Engineer: A phenylalanine stands out on one helix of our target, toxin ParE1/3/4, in a site that also takes in a second helix and a strand. The target sequence is: MKPVITRRLADTDIETAFSYYMHEAGGAVASDFVEAVDALFSHIEQYPDAGSNHYGEQLDIPGLQHRLLTRFPYVVFYIEQPAYMDVLRVLHQQMDIPAQLQANI

The starting design, a 90-residue minibinder, is: QKEVKESKKSIEKIIKRFERRVKQMMRVIKELEDEGDEIQALDVFPHFLHSFFLSFLMIEQLLPDMKKQKKKKKKKKKKKKKKKKKKKKK

This is the structural model for those sequences.
Amino acid sequence: MKPVITRRLADTDIETAFSYYMHEAGGAVASDFVEAVDALFSHIEQYPDAGSNHYGEQLDIPGLQHRLLTRFPYVVFYIEQPAYMDVLRVLHQQMDIPAQLQANI
Amino acid sequence: QKEVKESKKSIEKIIKRFERRVKQMMRVIKELEDEGDEIQALDVFPHFLHSFFLSFLMIEQLLPDMKKQKKKKKKKKKKKKKKKKKKKKK
């Protein structure tokens, strides 16, 4: 199984979302978000081809896949690499996804 | 008491993620060493260090909830001490 590695922006995305939930809902919800992210990363490691490639085709980003978090309105974007699963971003589903992906890839 | 217990639970979730990330790092390093790509193992390490740093920052955000409880207790104790001191002066 290829382990998940998060890019710097993806880690920042996670921390930013965590801080948002800390402020708006408290530590229990914020930590549930991190737990949900970790659970999805585990599923990505087990099923590396299970993601949707819709944005990858639309944006001409070869190999780009995405999957939704359970319970939280966030989307995880990743590409399979030779030795690891490369998590690029963790974005709120209401963000301008094309703009966010094109600005920093 | 309940708020402190919930904050500890939340911190434990972040620590569990951190432990999982350490195991993932060790597995990646081993796989790259087995393939003879020791230089690529060094390139992967900074990604994990950044992830570890952000885990630390998340824990720091949870600590103010515990510090808020200590600060409330300290403020309540200070207010009680001030009230007692004022009563003695009169």

How do they meet?

Analyst: Every structure and outcome here is computed, not measured. That phenylalanine is target F18, covered by M58, Q61 and L62 of the binder's second helix. The binder's first helix runs past target V34 and the acidic D32, E35, D38 and E45, and both helices reach target I5. Each variant is compared with the incumbent, the best design so far.

Engineer: Say what V28->I does to the interaction with the target.

Analyst: Nothing notable; the predicted interaction holds. On the binder's first helix, either side chain rests against target P3 and I5, so the extra methyl group finds no new partner. The starting design remains the incumbent.

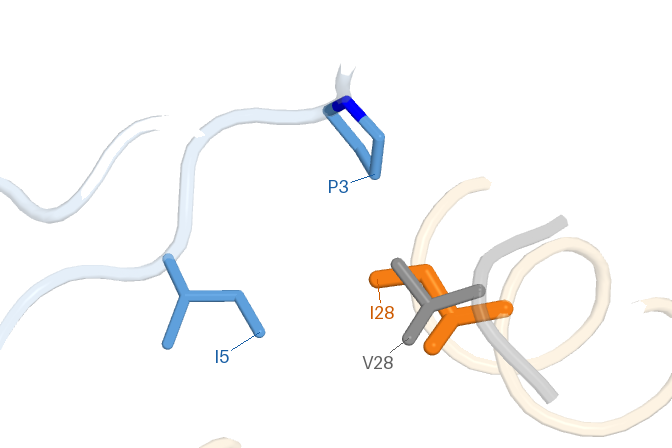
V28->I beside target P3 and I5, with the old side chain gray, the new one orange and target residues blue. Here and below, any dashes link polar atoms that lie close in one sampled model; the description keeps to bonds found in a majority of the models.

Engineer: Might the R17->W variant be expected to bind more poorly?

Analyst: No; it is predicted to bind far better. Arginine at this first-helix position lies against target V34 and D38. Tryptophan keeps both and adds target I14, V37 and F41. Its broad ring probably buries a hydrophobic patch between the target's helices that a slender, charged side chain covers poorly. W17 is carried forward.

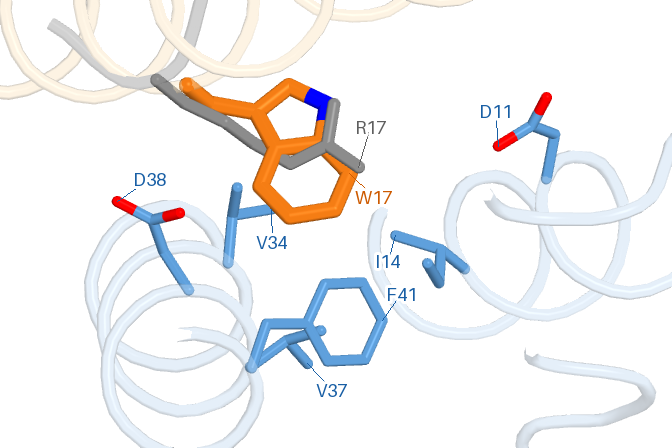
R17->W among target I14, V34, V37, D38 and F41.

Engineer: Does the K13->Y variant bind more tightly or more loosely than the incumbent?

Analyst: Far more loosely, by prediction. Binder K13, a turn from W17, forms salt bridges with target D32 and E35. Tyrosine touches target V34 and E35 and hydrogen-bonds to D38, but that apparently cannot replace a positive charge beside this acidic stretch. K13 stays.

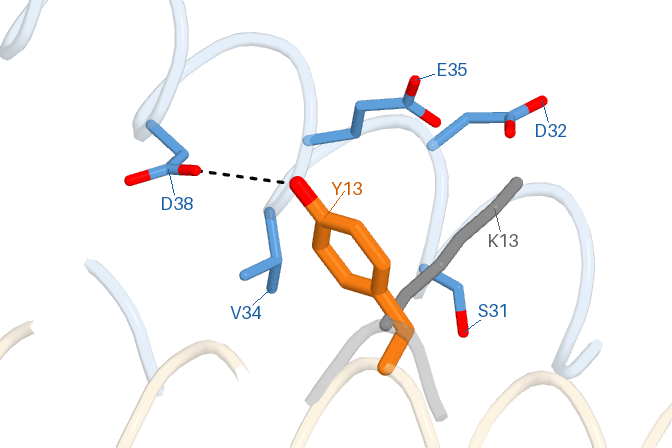
K13->Y with target S31, D32, V34, E35 and D38.

Engineer: Tag the M58->Y variant as better, worse or a tie.

Analyst: Worse, in the predictions. Both residues lie against target E15 and F18, but with tyrosine the binder shifts, and its K13 loses the salt bridge to target D32. A rigid ring may fit here less comfortably than flexible methionine. The change is dropped.

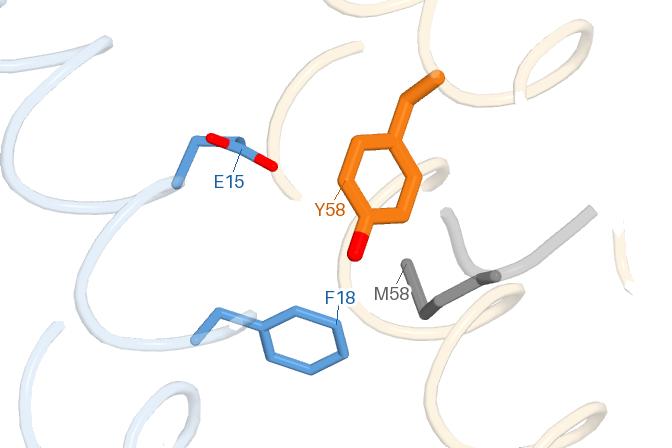
M58->Y near target E15 and F18, with the old binder laid onto the new pose.

Engineer: Does R20->K together with M58->L strengthen the binder's hold?

Analyst: No, predicted binding gets weaker. On the binder's first helix, R20 pairs with target D38 and E45 and hydrogen-bonds to S42; lysine keeps only the D38 bridge. Leucine loses methionine's contacts with target E15 and F18, and the pose moves. Either change could be responsible, and neither is kept.

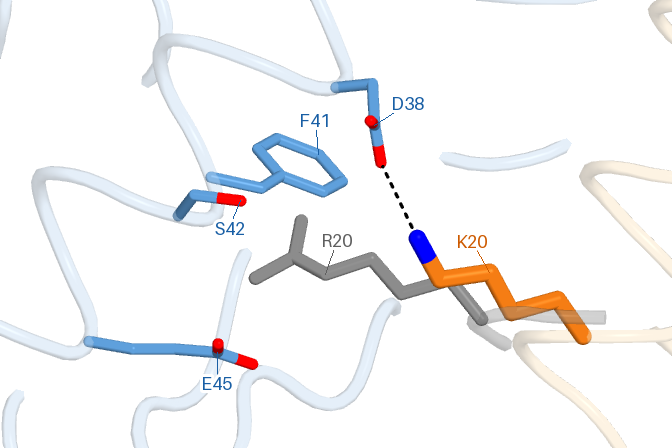
R20->K with target D38, F41, S42 and E45.

Engineer: What does R20->H do to the interaction?

Analyst: Little, according to the predictions. Histidine replaces the salt bridges to target D38 and E45 with hydrogen bonds and still touches S42. Reaching these polar partners may matter more than carrying a full charge. The incumbent keeps R20.

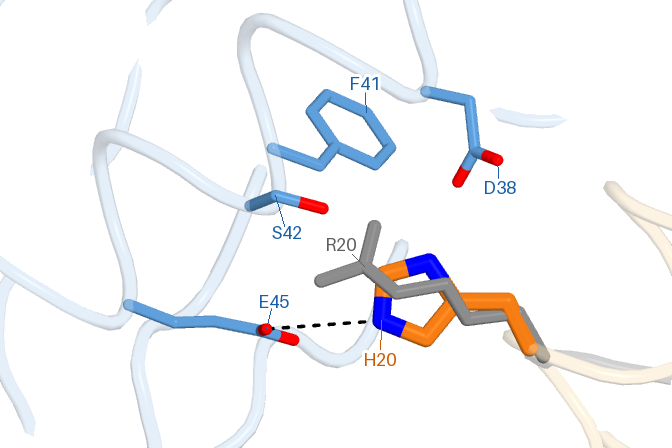
R20->H with target D38, F41, S42 and E45.

Engineer: Should we expect poorer binding from K68->R?

Analyst: No; similar binding is expected. The position lies on the binder's third helix, where neither side chain makes lasting contact with the target. The incumbent stands.

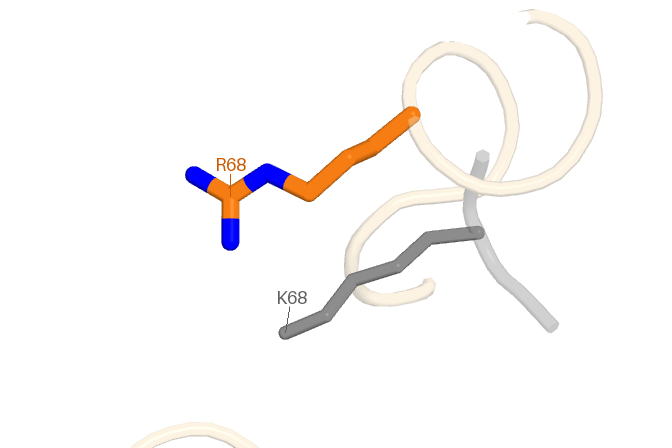
K68->R, with the old binder laid onto the new pose and no target residue close enough to draw.

Engineer: Is the M58->F variant tighter or looser than the incumbent?

Analyst: Looser, as modelled. Phenylalanine keeps target E15 and F18 and adds I14 and V34. Meanwhile, binder I14 loses target F18, and binder Q61 loses its hydrogen bond to target E15. The ring may gain its contacts at its neighbours' expense. M58 stays.

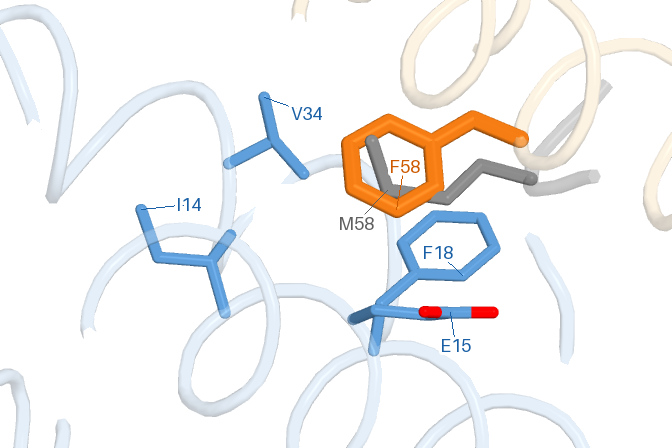
M58->F among target I14, E15, F18 and V34.

Engineer: Better, worse or tie for Q61->M?

Analyst: A predicted tie. Methionine gives up glutamine's hydrogen bonds to target E15 and S19 but still lies across F18, S19 and M22. That suggests a long side chain can serve here through packing alone. The incumbent keeps Q61.

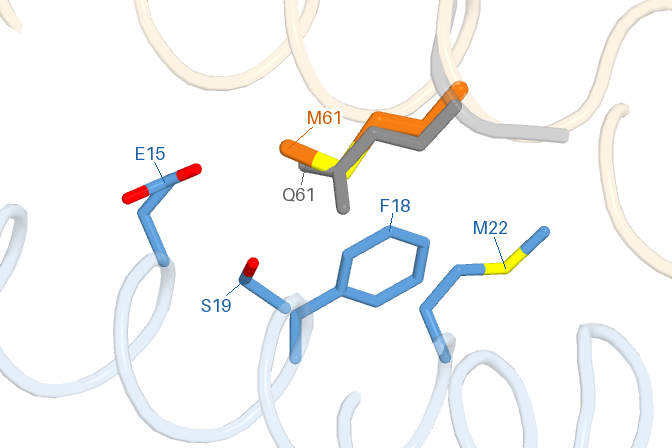
Q61->M with target E15, F18, S19 and M22.

Engineer: Does L57->K strengthen how the binder holds the target?

Analyst: Yes, it strengthens predicted binding. Leucine, on the binder's second helix, only grazes target E15. Lysine lies along that glutamate and forms a salt bridge with it, so matching the charge is a plausible source of the gain, although contacts also change elsewhere. K57 joins W17 in the incumbent.

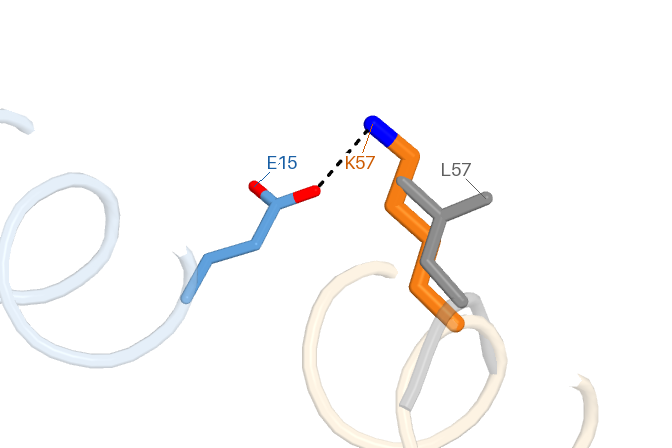
L57->K beside target E15.

Engineer: Say what H47->R does to the interaction.

Analyst: The computed interaction holds steady. Histidine, on the binder's second helix, rests on target I5 and hydrogen-bonds to the T6 backbone. Arginine instead pairs with target D86 but comes close to the positive R7, so attraction and repulsion may roughly cancel. H47 stays.

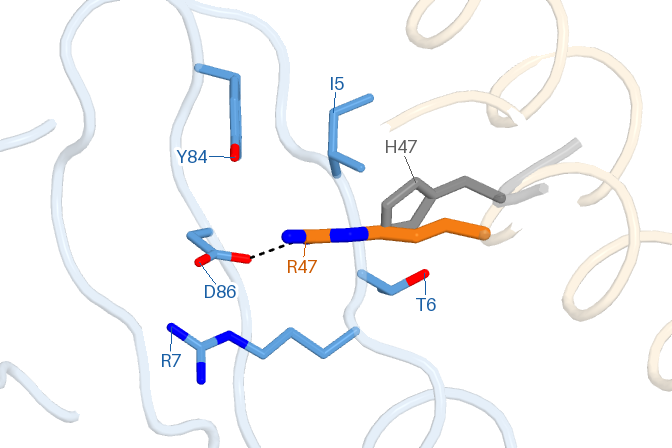
H47->R with target I5, T6, R7 and D86.

Engineer: Might H47->R combined with S51->L bind more poorly?

Analyst: No; predicted binding is similar. Arginine again meets target D86 and R7, this time keeping I5. A turn along the binder helix, leucine merely brushes target D11, as serine does. Neither change is adopted.

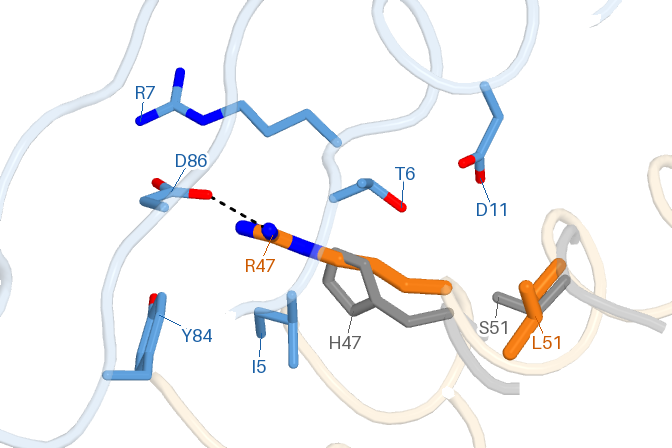
H47->R and S51->L with target I5, R7, D11 and D86.

Engineer: With K16->Q and K57->I, is binding tighter or looser?

Analyst: Looser, the predictions say. Binder position 16, on the first helix, has no stable target contact with either residue. Isoleucine at 57 still touches target E15 but cannot form the salt bridge. That loss is the likelier cause, though the pair does not isolate it. Both lysines stay.

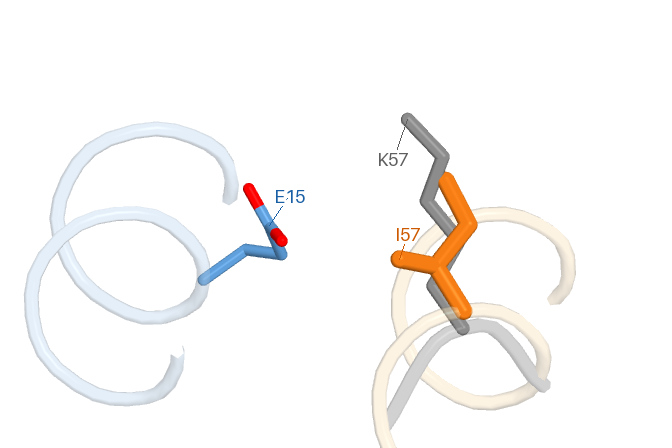
K57->I beside target E15.

Engineer: Tag the variant with E31->R and Q61->T: better, worse or tie.

Analyst: Worse, as computed. Binder position 31, on the first helix, only skims target A83, and arginine adds equally faint contacts with the target's first residues. Threonine at 61 keeps target F18 and M22 but loses the hydrogen bond to S19. It may be too short, since methionine reaches that serine and ties, but the two changes cannot be separated. Both are dropped.

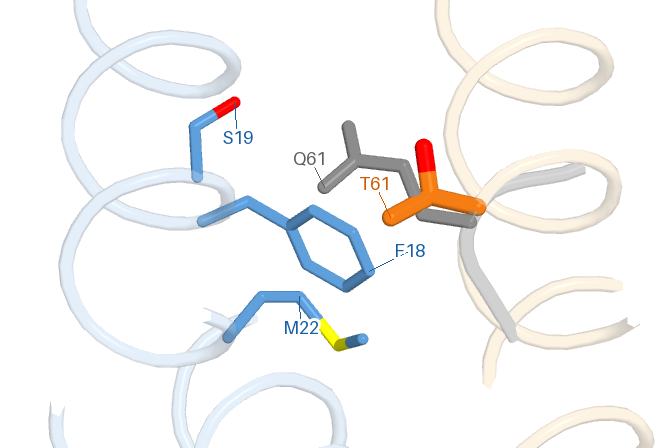
Q61->T with target F18, S19 and M22.

Engineer: Does I14->K in the binder strengthen its hold?

Analyst: No, binding is predicted to be far weaker. This first-helix isoleucine sits against target V34. With lysine, no reliable pose emerges, so there are no new contacts to interpret. The cost of burying a charge in hydrophobic surroundings is a reasonable guess. Isoleucine stays.

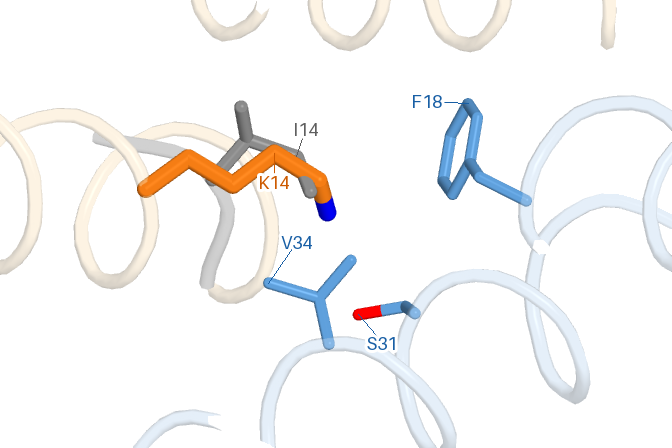
Binder I14->K with target F18, S31 and V34.

Engineer: What do S10->R and Q24->K together do to the interaction?

Analyst: They tighten it in the predictions. Both lie on the binder's first helix. Arginine trades serine's hydrogen bonds to target S31 and the G27 backbone for packing along G27, A28 and S31. Lysine keeps glutamine's contact with target P3 and turns a touch on E45 into a salt bridge. Binder R21 also gains bonds to target T6 and D11, while binder K13 loses its bridge to target D32. Broader packing and the new charge pairs may all help, but neither change can take sole credit. Both enter the incumbent.

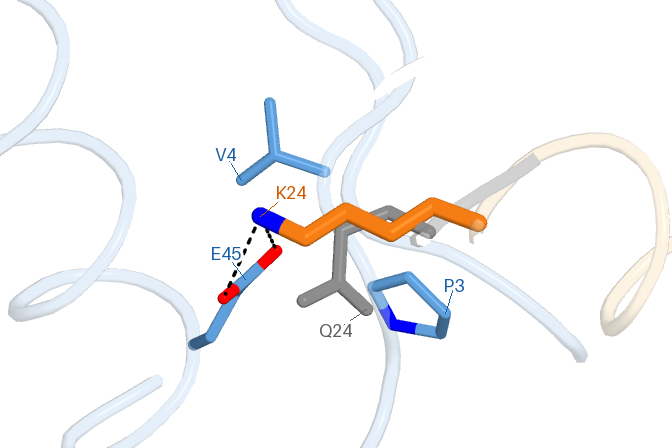
Q24->K with target P3, V4 and E45.

Engineer: Might H47->E be expected to bind more poorly?

Analyst: Yes, far poorer binding is expected. Glutamate keeps target I5, touches R7 and moves the backbone hydrogen bond from T6 to R8. It also brings a negative charge near target D11, which loses its hydrogen bond to binder H50. Repulsion without a compensating salt bridge is the likely problem. H47 stays.

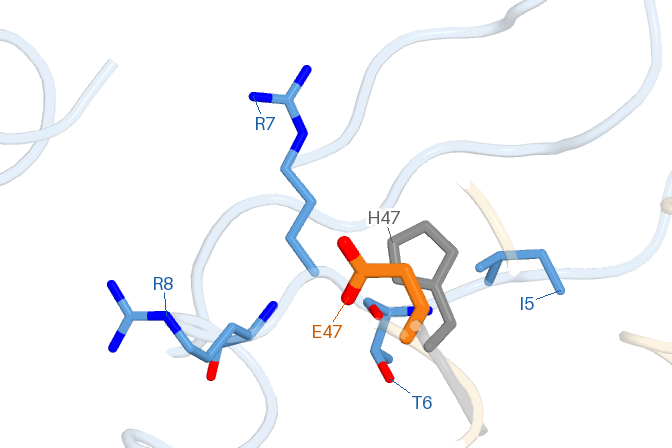
H47->E with target I5, T6, R7 and R8.

Engineer: On this incumbent, does M58->F bind more tightly or more loosely?

Analyst: Far more loosely, by prediction. Methionine now touches only target F18, while phenylalanine also reaches I14, E15 and V34. However, binder W17 loses target V37 and F41, suggesting that the added ring disturbs the tryptophan's seating. The change is discarded.

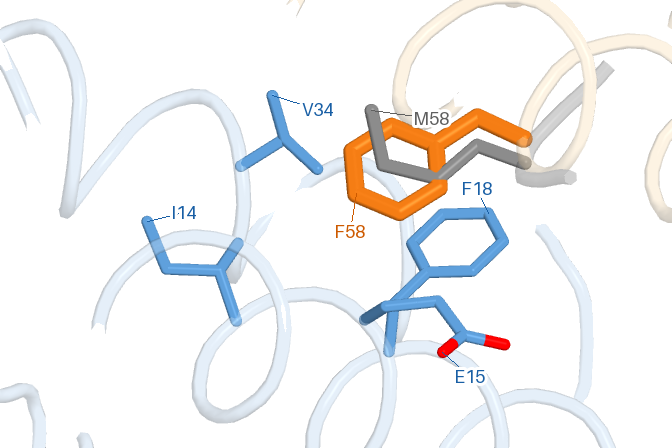
M58->F among target I14, E15, F18 and V34.

Engineer: Better, worse or tie for K24->P?

Analyst: Far worse in predicted binding. Proline loses both the contact with target P3 and the salt bridge to E45. Lacking a backbone amide hydrogen, it may also distort the binder's first helix, where W17 and R21 lose polar contacts. K24 stays.

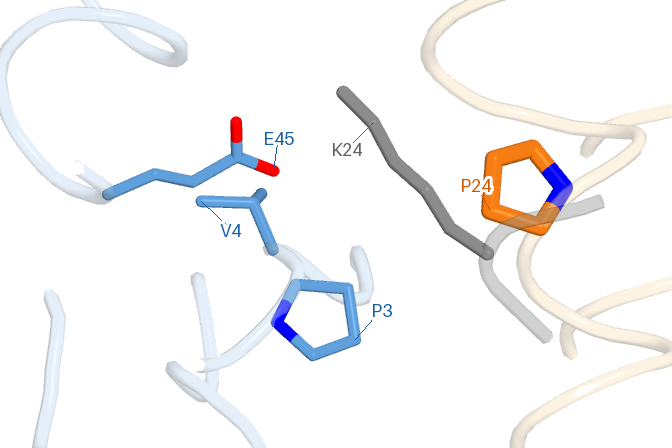
K24->P with target P3, V4 and E45.

Engineer: Which design is best overall?

Analyst: The one carrying S10->R, R17->W, Q24->K and L57->K. It is predicted to bind far better than the start, and its interface is modelled with confidence. Its sequence is: QKEVKESKKRIEKIIKWFERRVKKMMRVIKELEDEGDEIQALDVFPHFLHSFFLSFKMIEQLLPDMKKQKKKKKKKKKKKKKKKKKKKKK

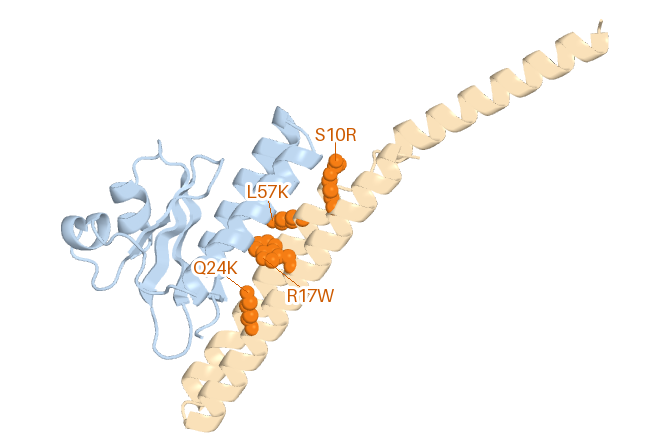
The final complex, with the target pale blue, the binder pale orange and side chains that differ from the start as orange spheres.

Engineer: What does this target want from a binder?

Analyst: The predictions favor a hydrophobic centre, with tryptophan at binder position 17 over target V34, V37 and F41, and nonpolar binder I14 beside it. Around target F18, they favor flexible methionine at binder position 58 and a long side chain, glutamine or methionine, at 61. Binder V28 and H47 cover target I5, and a slightly larger residue at 28 adds nothing.

Around that centre, they favor positive or hydrogen-bonding side chains facing the target's acids: binder K13 at target E35, binder R20 at target D38, binder R21 at target D11, and binder K24 at target E45. Lysine also suits binder position 57 beside target E15, though the final model shows only packing there. Binder R10 covers target G27, A28 and S31, with support only as a pair with binder K24.

In the binder, they argue against aromatic rings at 13 or 58, lysine at 14, an acid at 47 and proline at 24. Extra contacts at one position are worth little if they unseat the residues around it.